# A nanobody against an Asgard flavin reductase family protein

This site on a flavin reductase family protein from the Asgard group posed a mixed chemical problem. Nonpolar side chains lay close to loops rich in arginine, lysine, serine and threonine, so a binder had to cover greasy surface while accommodating charges and hydroxyl groups.

Target sequence: MLKKIEKGNSDLYPNPVALISAEYEGKESIITLAWVGTVCSSPPMVSISIRPSRFSYELVKSSREFVINIPTSSMIKQINLCGSKSGKTTDKWRICGFTKQLSKTISVPAIAECPVNMECKVTQVISLGSHEMFIAEVTQVHKDPDIHEKDGEMVVFARGKGGNYGKISRIM

Starting nanobody: QVQLQESGGGLVQPGGSLRLSCAASGSVSSIDSMGWYRQPPGKQREWVATINYDGSLYYADSVKGRFAISRDNAKNTVYLQMNDLKPEDTAVYYCNAEEFFDESWGQGTQVTVSS

A model of the two together, with the target as the first chain:
Amino acid sequence: MLKKIEKGNSDLYPNPVALISAEYEGKESIITLAWVGTVCSSPPMVSISIRPSRFSYELVKSSREFVINIPTSSMIKQINLCGSKSGKTTDKWRICGFTKQLSKTISVPAIAECPVNMECKVTQVISLGSHEMFIAEVTQVHKDPDIHEKDGEMVVFARGKGGNYGKISRIM
Amino acid sequence: QVQLQESGGGLVQPGGSLRLSCAASGSVSSIDSMGWYRQPPGKQREWVATINYDGSLYYADSVKGRFAISRDNAKNTVYLQMNDLKPEDTAVYYCNAEEFFDESWGQGTQVTVSS
């Protein structure tokens, strides 16, 4: 069977699904992102890509801080809410029922219900086109003590139209 | 799948106005936001304006006060009113529809601001 040939597009699947919390001068929001990646091991660095039109973009750009919160499959409703509603008009913390956890190295709260939280300080912002990429050093990681038992509950975004989520199963 | 059709581009003198239109068809109920991007000659595509599903409006600093984005929900059409046009606004303007973790683009419409 011959492969279908297409113009260049963003067909890198599956993607991790992460909840990004951010805060600046009393304003706060959470956004669901799939364009999140590890970019350096020493120092430990990540990237996130955010559209300039998103409320969370303003928060991250101004504060230079964010938390990456890794959700579980029990949080699909919250993932959808944080992916579609604007934090400018919607209090995502309240409507999702999330509990704030104090961060150690930054001012942005972590989502206590998420089994992994990564505190991030932005070191570089790269203008691209539809998105800007924020490169950040990971300054602290919080993990539930039973995280290995929860790996199968982690959520990925599978190929397909909106909300096509998958879970991870161990092959080996 | 969402299809986008732009119209309204053209040649205009500095200080003039143009109104761009973008009609959406197909699975339009999945659209979270619509907006406009532009690609000036020899430069990267850059964001211009967005209207979210809840009606919130967002603009790039370079166009605030001169451009206005609006939506006609009955026609599934988004408009960009461009006033006080400047030579640096010359670009191909692209309509974008954002669906949750996905997006669609129009083919682009040329706007040229020249004396």
């Amino acid at each position: 069977m011959l492969k279908k040939i297409e113009k260049g597009n963003s067909d890198l699947y599956p993607n991790p699904v992460a909840l990004i919390s951010a805060e600046y001068e009393g304003k706060e929001s959470i956004i669901t992102l799939a364009w999140v990646g590890t970019v350096c091991s020493s120092p430990p660095m990540v990237s996130i890509s955010i559209r300039p039109s998103r409320f969370s973009y303003e928060l991250v750009k101004s504060s230079r801080e964010f938390v990456i919160n890794i959700p579980t499959s029990s949080m699909i409703k919250q993932i959808n809410l944080c992916g579609s509603k604007s934090g400018k008009t919607t209090d995502k913390w309240r409507i999702c029922g999330f509990t704030k956890q104090l961060s150690k190295t930054i001012s942005v709260p972590a989502i206590a219900e998420c089994p992994v939280n990564m505190e991030c300080k932005v070191t570089q912002v790269i203008s691209l086109g539809s998105h800007e990429m924020f490169i950040a050093e990971v300054t602290q990681v919080h993990k539930d003590p039973d995280i290995h038992e929860k790996d199968g509950e982690m959520v990925v975004f599978a190929r397909g139209k909106g909300g096509n989520y998958g879970k991870i199963s161990r092959i080996m | 799948q969402v299809q986008l059709q732009e119209s309204g581009g053209g040649l205009v003198q500095p200080g003039g106005s143009l109104r761009l239109s973008c009609a959406a068809s197909g699975s339009v109920s999945s659209i979270d936001s619509m907006g406009w991007y532009r690609q000036p000659p020899g430069k990267q595509r850059e964001w211009v304006a967005t209207i979210n599903y809840d009606g919130s409006l967002y603009y790039a600093d370079s166009v605030k006060g001169r451009f206005a984005i609006s939506r006609d929900n009955a026609k599934n059409t988004v408009y960009l009113q461009m006033n006080d046009l400047k030579p640096e606004d010359t670009a191909v303007y692209y309509c974008n529809a954002e669906e949750f973790f996905d997006e669609s683009w129009g083919q682009g419409t040329q706007v040229t601001v020249s004396s």

Residues are numbered sequentially along each chain, not by an antibody scheme. All structures and binding changes were computed, and none was measured in the lab. Each step mutated the template, meaning the best design up to that point.

## The CDRs around target residues 79–89

Step 1 introduced N52F in CDR2, where the asparagine had only grazed target S86. The mutation was predicted to favor binding and entered the template. The new ring lay against target R54, and framework Q44 gained contact with target L128, including a hydrogen bond to its backbone. An aromatic face can cover an arginine side chain, which may explain the gain.

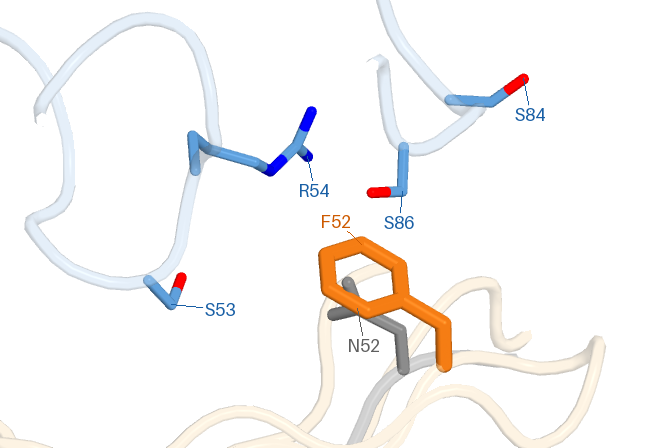
N52F near target S53, R54, S84 and S86, with the old side chain gray, the new one orange and target residues blue. In every panel, a dashed line is a polar contact in that particular model; some don't hold up in repeat predictions, and the text doesn't count them.

Step 2 combined D32H in CDR1 with F100M in CDR3. D32 had rested on target S84, while F100 had just brushed target G162 and G163. Taken together, the mutations strongly favored binding in the prediction, and both were kept. H32 stayed on S84, and M100 settled against target T32, I79, N80 and G83. Binder D54 gained a hydrogen bond to the target S86 backbone, and binder S56 bonded to target S86 and T89. Flexible methionine may have fitted where a rigid ring could not, though the credit could not be divided.

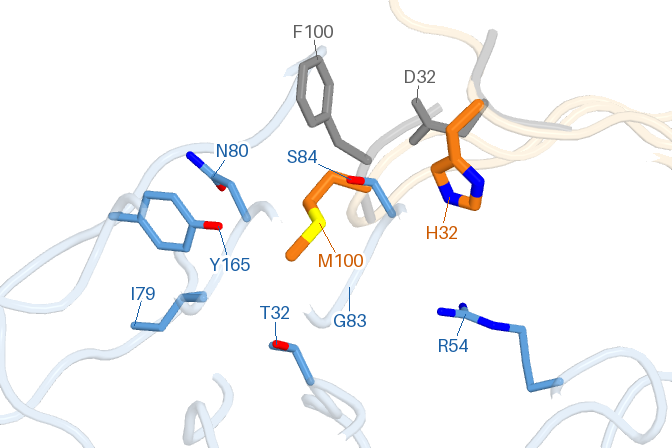
D32H and F100M near target T32, I79, N80, G83 and S84.

Step 3 made D102E at a CDR3 position with no stable target contact in the template. Predicted binding was preserved, and the template stayed unchanged. The longer acid only skimmed target G160, K161 and G162, apparently too loosely to matter.

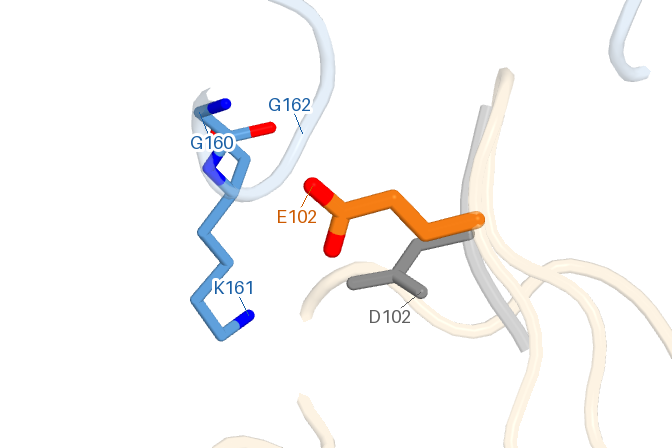
D102E near target G160, K161 and G162.

Step 4 paired D54E with S56T. D54 had hydrogen-bonded to target T89 and the S86 backbone, and S56 to target S86 and T89. Modelled affinity was similar to the template's, so neither was kept. E54 held only the backbone bond, while T56 bonded to T89 and rested against target S86, K88 and T89. Added packing may have offset the lost polar contacts.

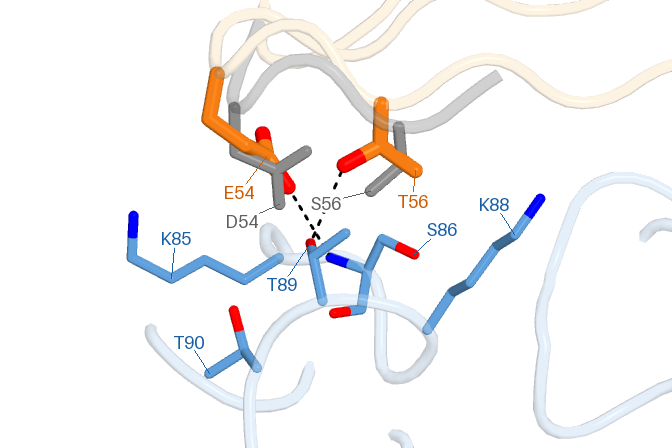
D54E and S56T near target K85, S86, K88 and T89.

Step 5 tried S56Q and Y58W. Beside the hydrogen bonds from S56, Y58 had lain against target S53, F55, S86 and K88 and bonded to S86. The binder ended up binding worse in the model, and the pair was dropped. Q56 merely touched target T89, and W58 met target F55, E58 and K88. Binder D54 lost its bond to the S86 backbone, and the binder L57 backbone lost its bond to K88. The larger side chains may have displaced CDR2.

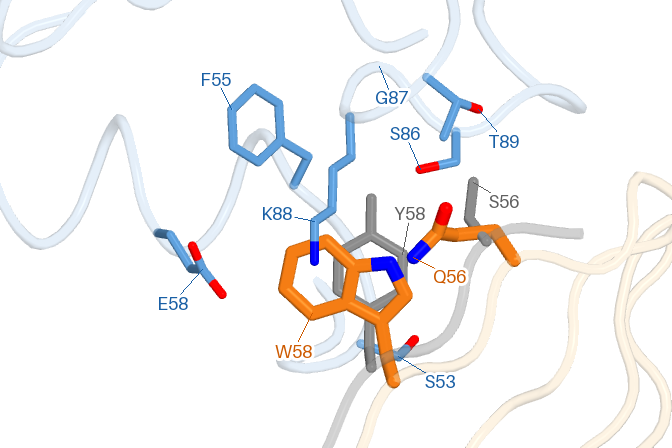
S56Q and Y58W near target S53, F55, E58, S86, K88 and T89.

Step 6 made F52S and M100L. F52 had covered target R54 and S86, and M100 had contacted target T32, I79, N80 and G83. Predicted binding was reduced, and both were discarded. S52 found no lasting partner, and L100 reached only N80 and G83. Binder E98 gained a salt bridge to R54, but several CDR2 hydrogen bonds disappeared. Lost packing at either position could have been responsible.

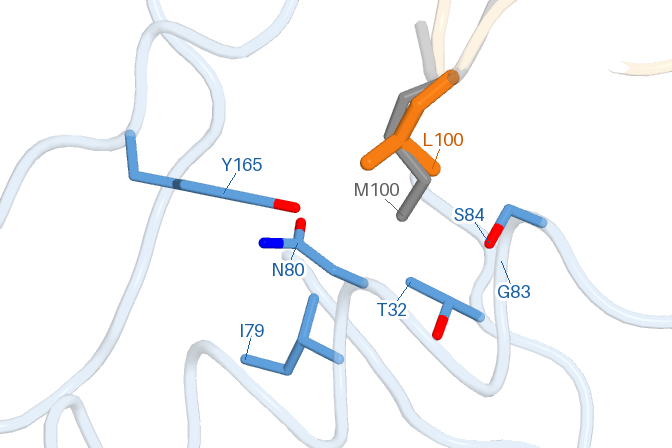
M100L near target T32, I79, N80 and G83.

Step 7 combined H32D and D54E, replacing the histidine on target S84 and the aspartate bonded to target S86 and T89. The pair was predicted to disfavor binding and was set aside. D32 still touched S84, but E54 bonded only to T89, and binder S56 and L57 lost their hydrogen bonds to the target. Restoring a charge at position 32 may have unsettled the neighboring contacts, although that mutation was not tested alone.

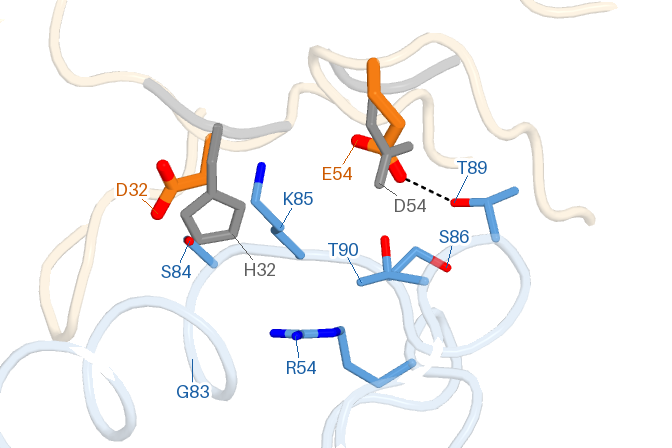
H32D and D54E near target S84, K85, S86 and T89.

## CDR3 at target R51

Step 8 made E103T, replacing a glutamate that formed a salt bridge with target R51. On its own, the mutation appeared to disfavor binding in the model, and E103 was retained. Threonine still touched and hydrogen-bonded to R51, and binder Y37 gained a bond to the target S130 backbone, but binder M100 lost target I79. A neutral hydroxyl was probably a poor substitute for a charge partner.

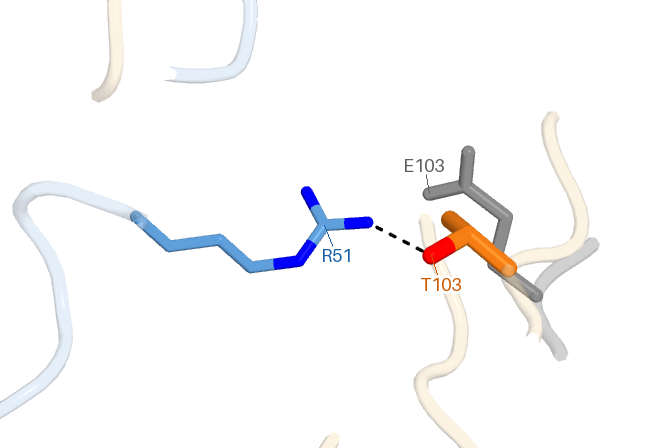
E103T beside target R51.

## The serine- and lysine-rich target loop and its neighbors

Step 9 introduced S56R at the serine bonded to target S86 and T89. Predicted binding was severely impaired, and the mutation was rejected. R56 kept a bond to T89, but binder F52 and D54 lost their hold on S86, and binder L57 its bond to target K88. New salt bridges, from binder E98 to target R54 and binder D102 to target R159, did not compensate. A long cation probably fitted badly beside target K85 and K88.

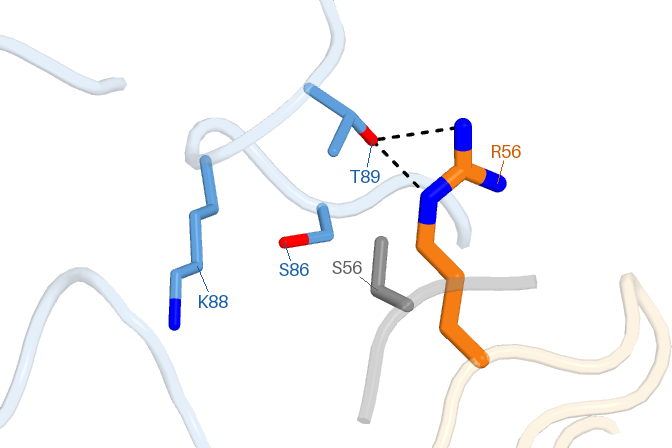
S56R near target S86, K88 and T89.

Step 10 paired H32S, at the contact with target S84, with M100T, at the patch around target I79. Computed affinity was lower than the template's, so neither was adopted. S32 stayed on S84, T100 reached only target G83, and binder D54 and S56 lost hydrogen bonds. As with leucine, a shorter, branched residue seemed unable to span methionine's patch, though H32S may have contributed.

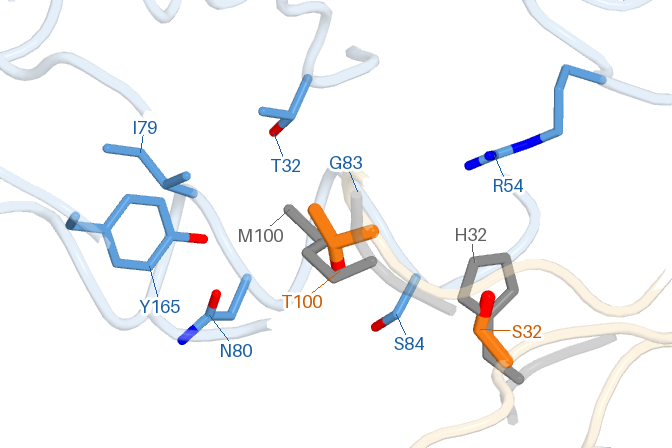
H32S and M100T near target T32, I79, N80, G83 and S84.

Step 11 made L57M at a residue that had bonded to target K88 through its backbone. The binder was predicted to bind about as well as before, and leucine stayed. M57 made no persistent contact, and binder D54 and S56 lost bonds to target S86, with S56 also losing T89. The contacts did not explain the neutral result, but it suggested that these bonds were dispensable.

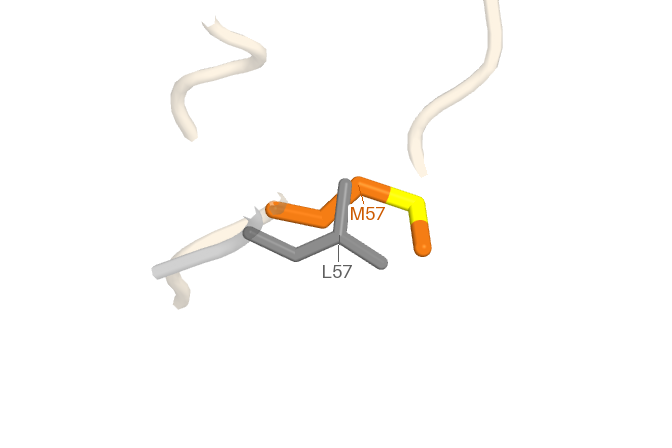
L57M, with no target residue close enough to be drawn.

Step 12 tested Y58F, removing the hydroxyl that bonded to target S86 from a ring lying against target S53, F55, S86 and K88. Predicted binding was essentially unchanged, and the template stood. F58 kept the ring contacts, while binder S56 also lost its bond to S86. The hydroxyl apparently added little.

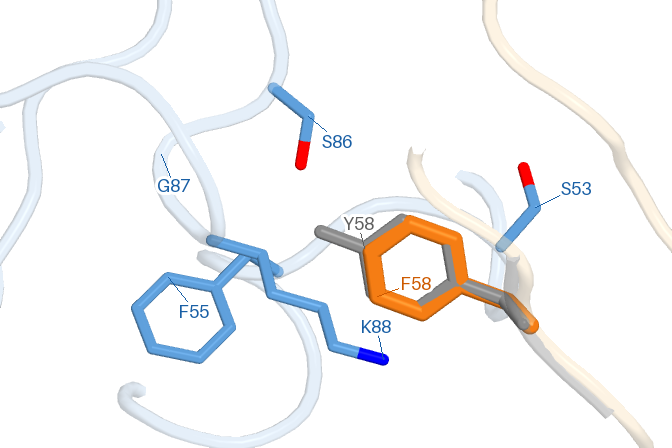
Y58F near target S53, F55, S86 and K88.

Step 13 combined T50Y and F52Y. T50 had touched target S53, and F52 target R54 and S86. The pair was predicted to disfavor binding strongly and was dropped. Y50 remained on S53, and Y52 lay against and hydrogen-bonded to R54 but left S86. Binder Y58 lost target F55 and S86. Crowding by the added bulk was a plausible cause, though neither mutation was isolated.

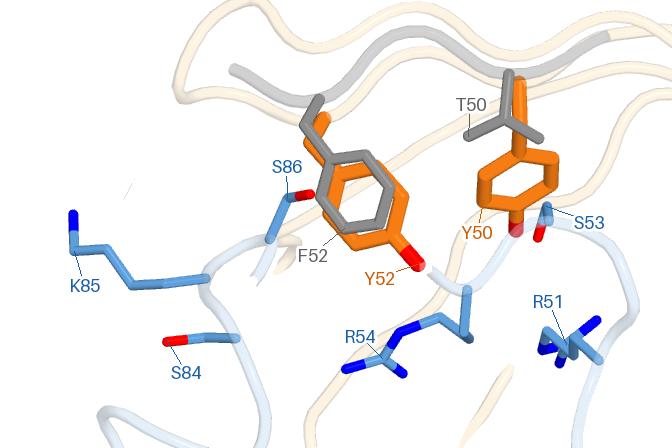
T50Y and F52Y near target R51, S53, R54 and S86.

Step 14 made S56V and Y58S, replacing the serine bonded to target S86 and T89 and the ring spanning target S53, F55, S86 and K88. Together they appeared to favor binding in the model, and both joined the template. V56 nestled against S86, K88 and T89, S58 only grazed S53, and binder L57 lost its backbone bond to K88. Compact valine may have suited the loop's carbon atoms, with the smaller neighbor leaving it room.

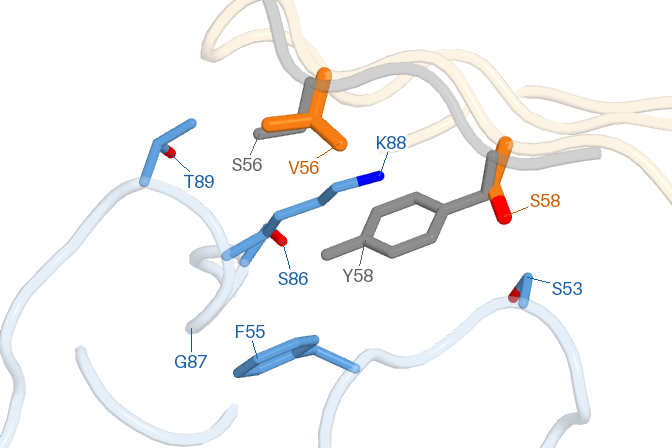
S56V and Y58S near target S53, F55, S86, K88 and T89.

Step 15 made D54E alone, where the aspartate now bonded only to the target S86 backbone. Predicted binding was improved, and the mutation was kept. E54 preserved that bond and reached target K85, while binder L57 regained its bond to target K88. The extra length probably helped place the acid by the lysine. Since D54E had brought no gain in earlier pairs, its value may have depended on its neighbors.

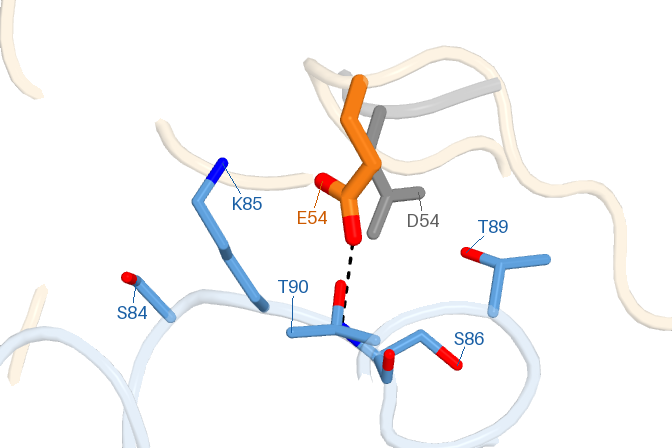
D54E near target K85, S86 and T89.

## The whole interface

The best design carried D32H, N52F, D54E, S56V, Y58S and F100M. Its interface was modelled with confidence, and its predicted binding was far better than the starting nanobody's.

Final sequence: QVQLQESGGGLVQPGGSLRLSCAASGSVSSIHSMGWYRQPPGKQREWVATIFYEGVLSYADSVKGRFAISRDNAKNTVYLQMNDLKPEDTAVYYCNAEEMFDESWGQGTQVTVSS

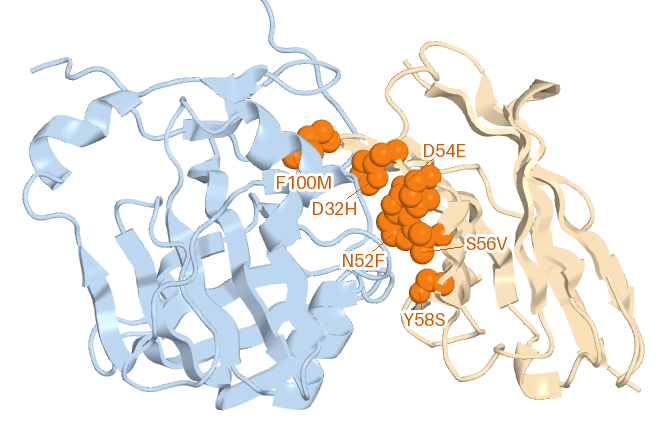
The final complex, with the target pale blue, the binder pale orange and side chains that differ from the start as orange spheres.

## What the target wants

The predictions favored a long, flexible nonpolar side chain at binder position 100, reaching target T32, I79, N80 and G83, together with histidine at 32 against target S84. In CDR2 they favored phenylalanine at 52 over target R54, glutamate at 54 beside target K85, and compact valine at 56 paired with serine at 58. Target R51 was best served by an acid at binder 103.

Other contacts were never varied, so their importance was untested. Binder F101 sat among target V17, T32, A34, F157 and Y165, binder E98 and Y37 engaged target R51, and binder W47 and W105 lay against target P52 and S130, respectively.

The predictions argued against arginine at binder 56 and against losing the charge at 103. Paired mutations also cautioned against extra bulk at 50, 56 and 58, and against shorter, branched residues at 100. Along the target's 84–89 loop, a close fit seemed to matter more than preserving every hydrogen bond.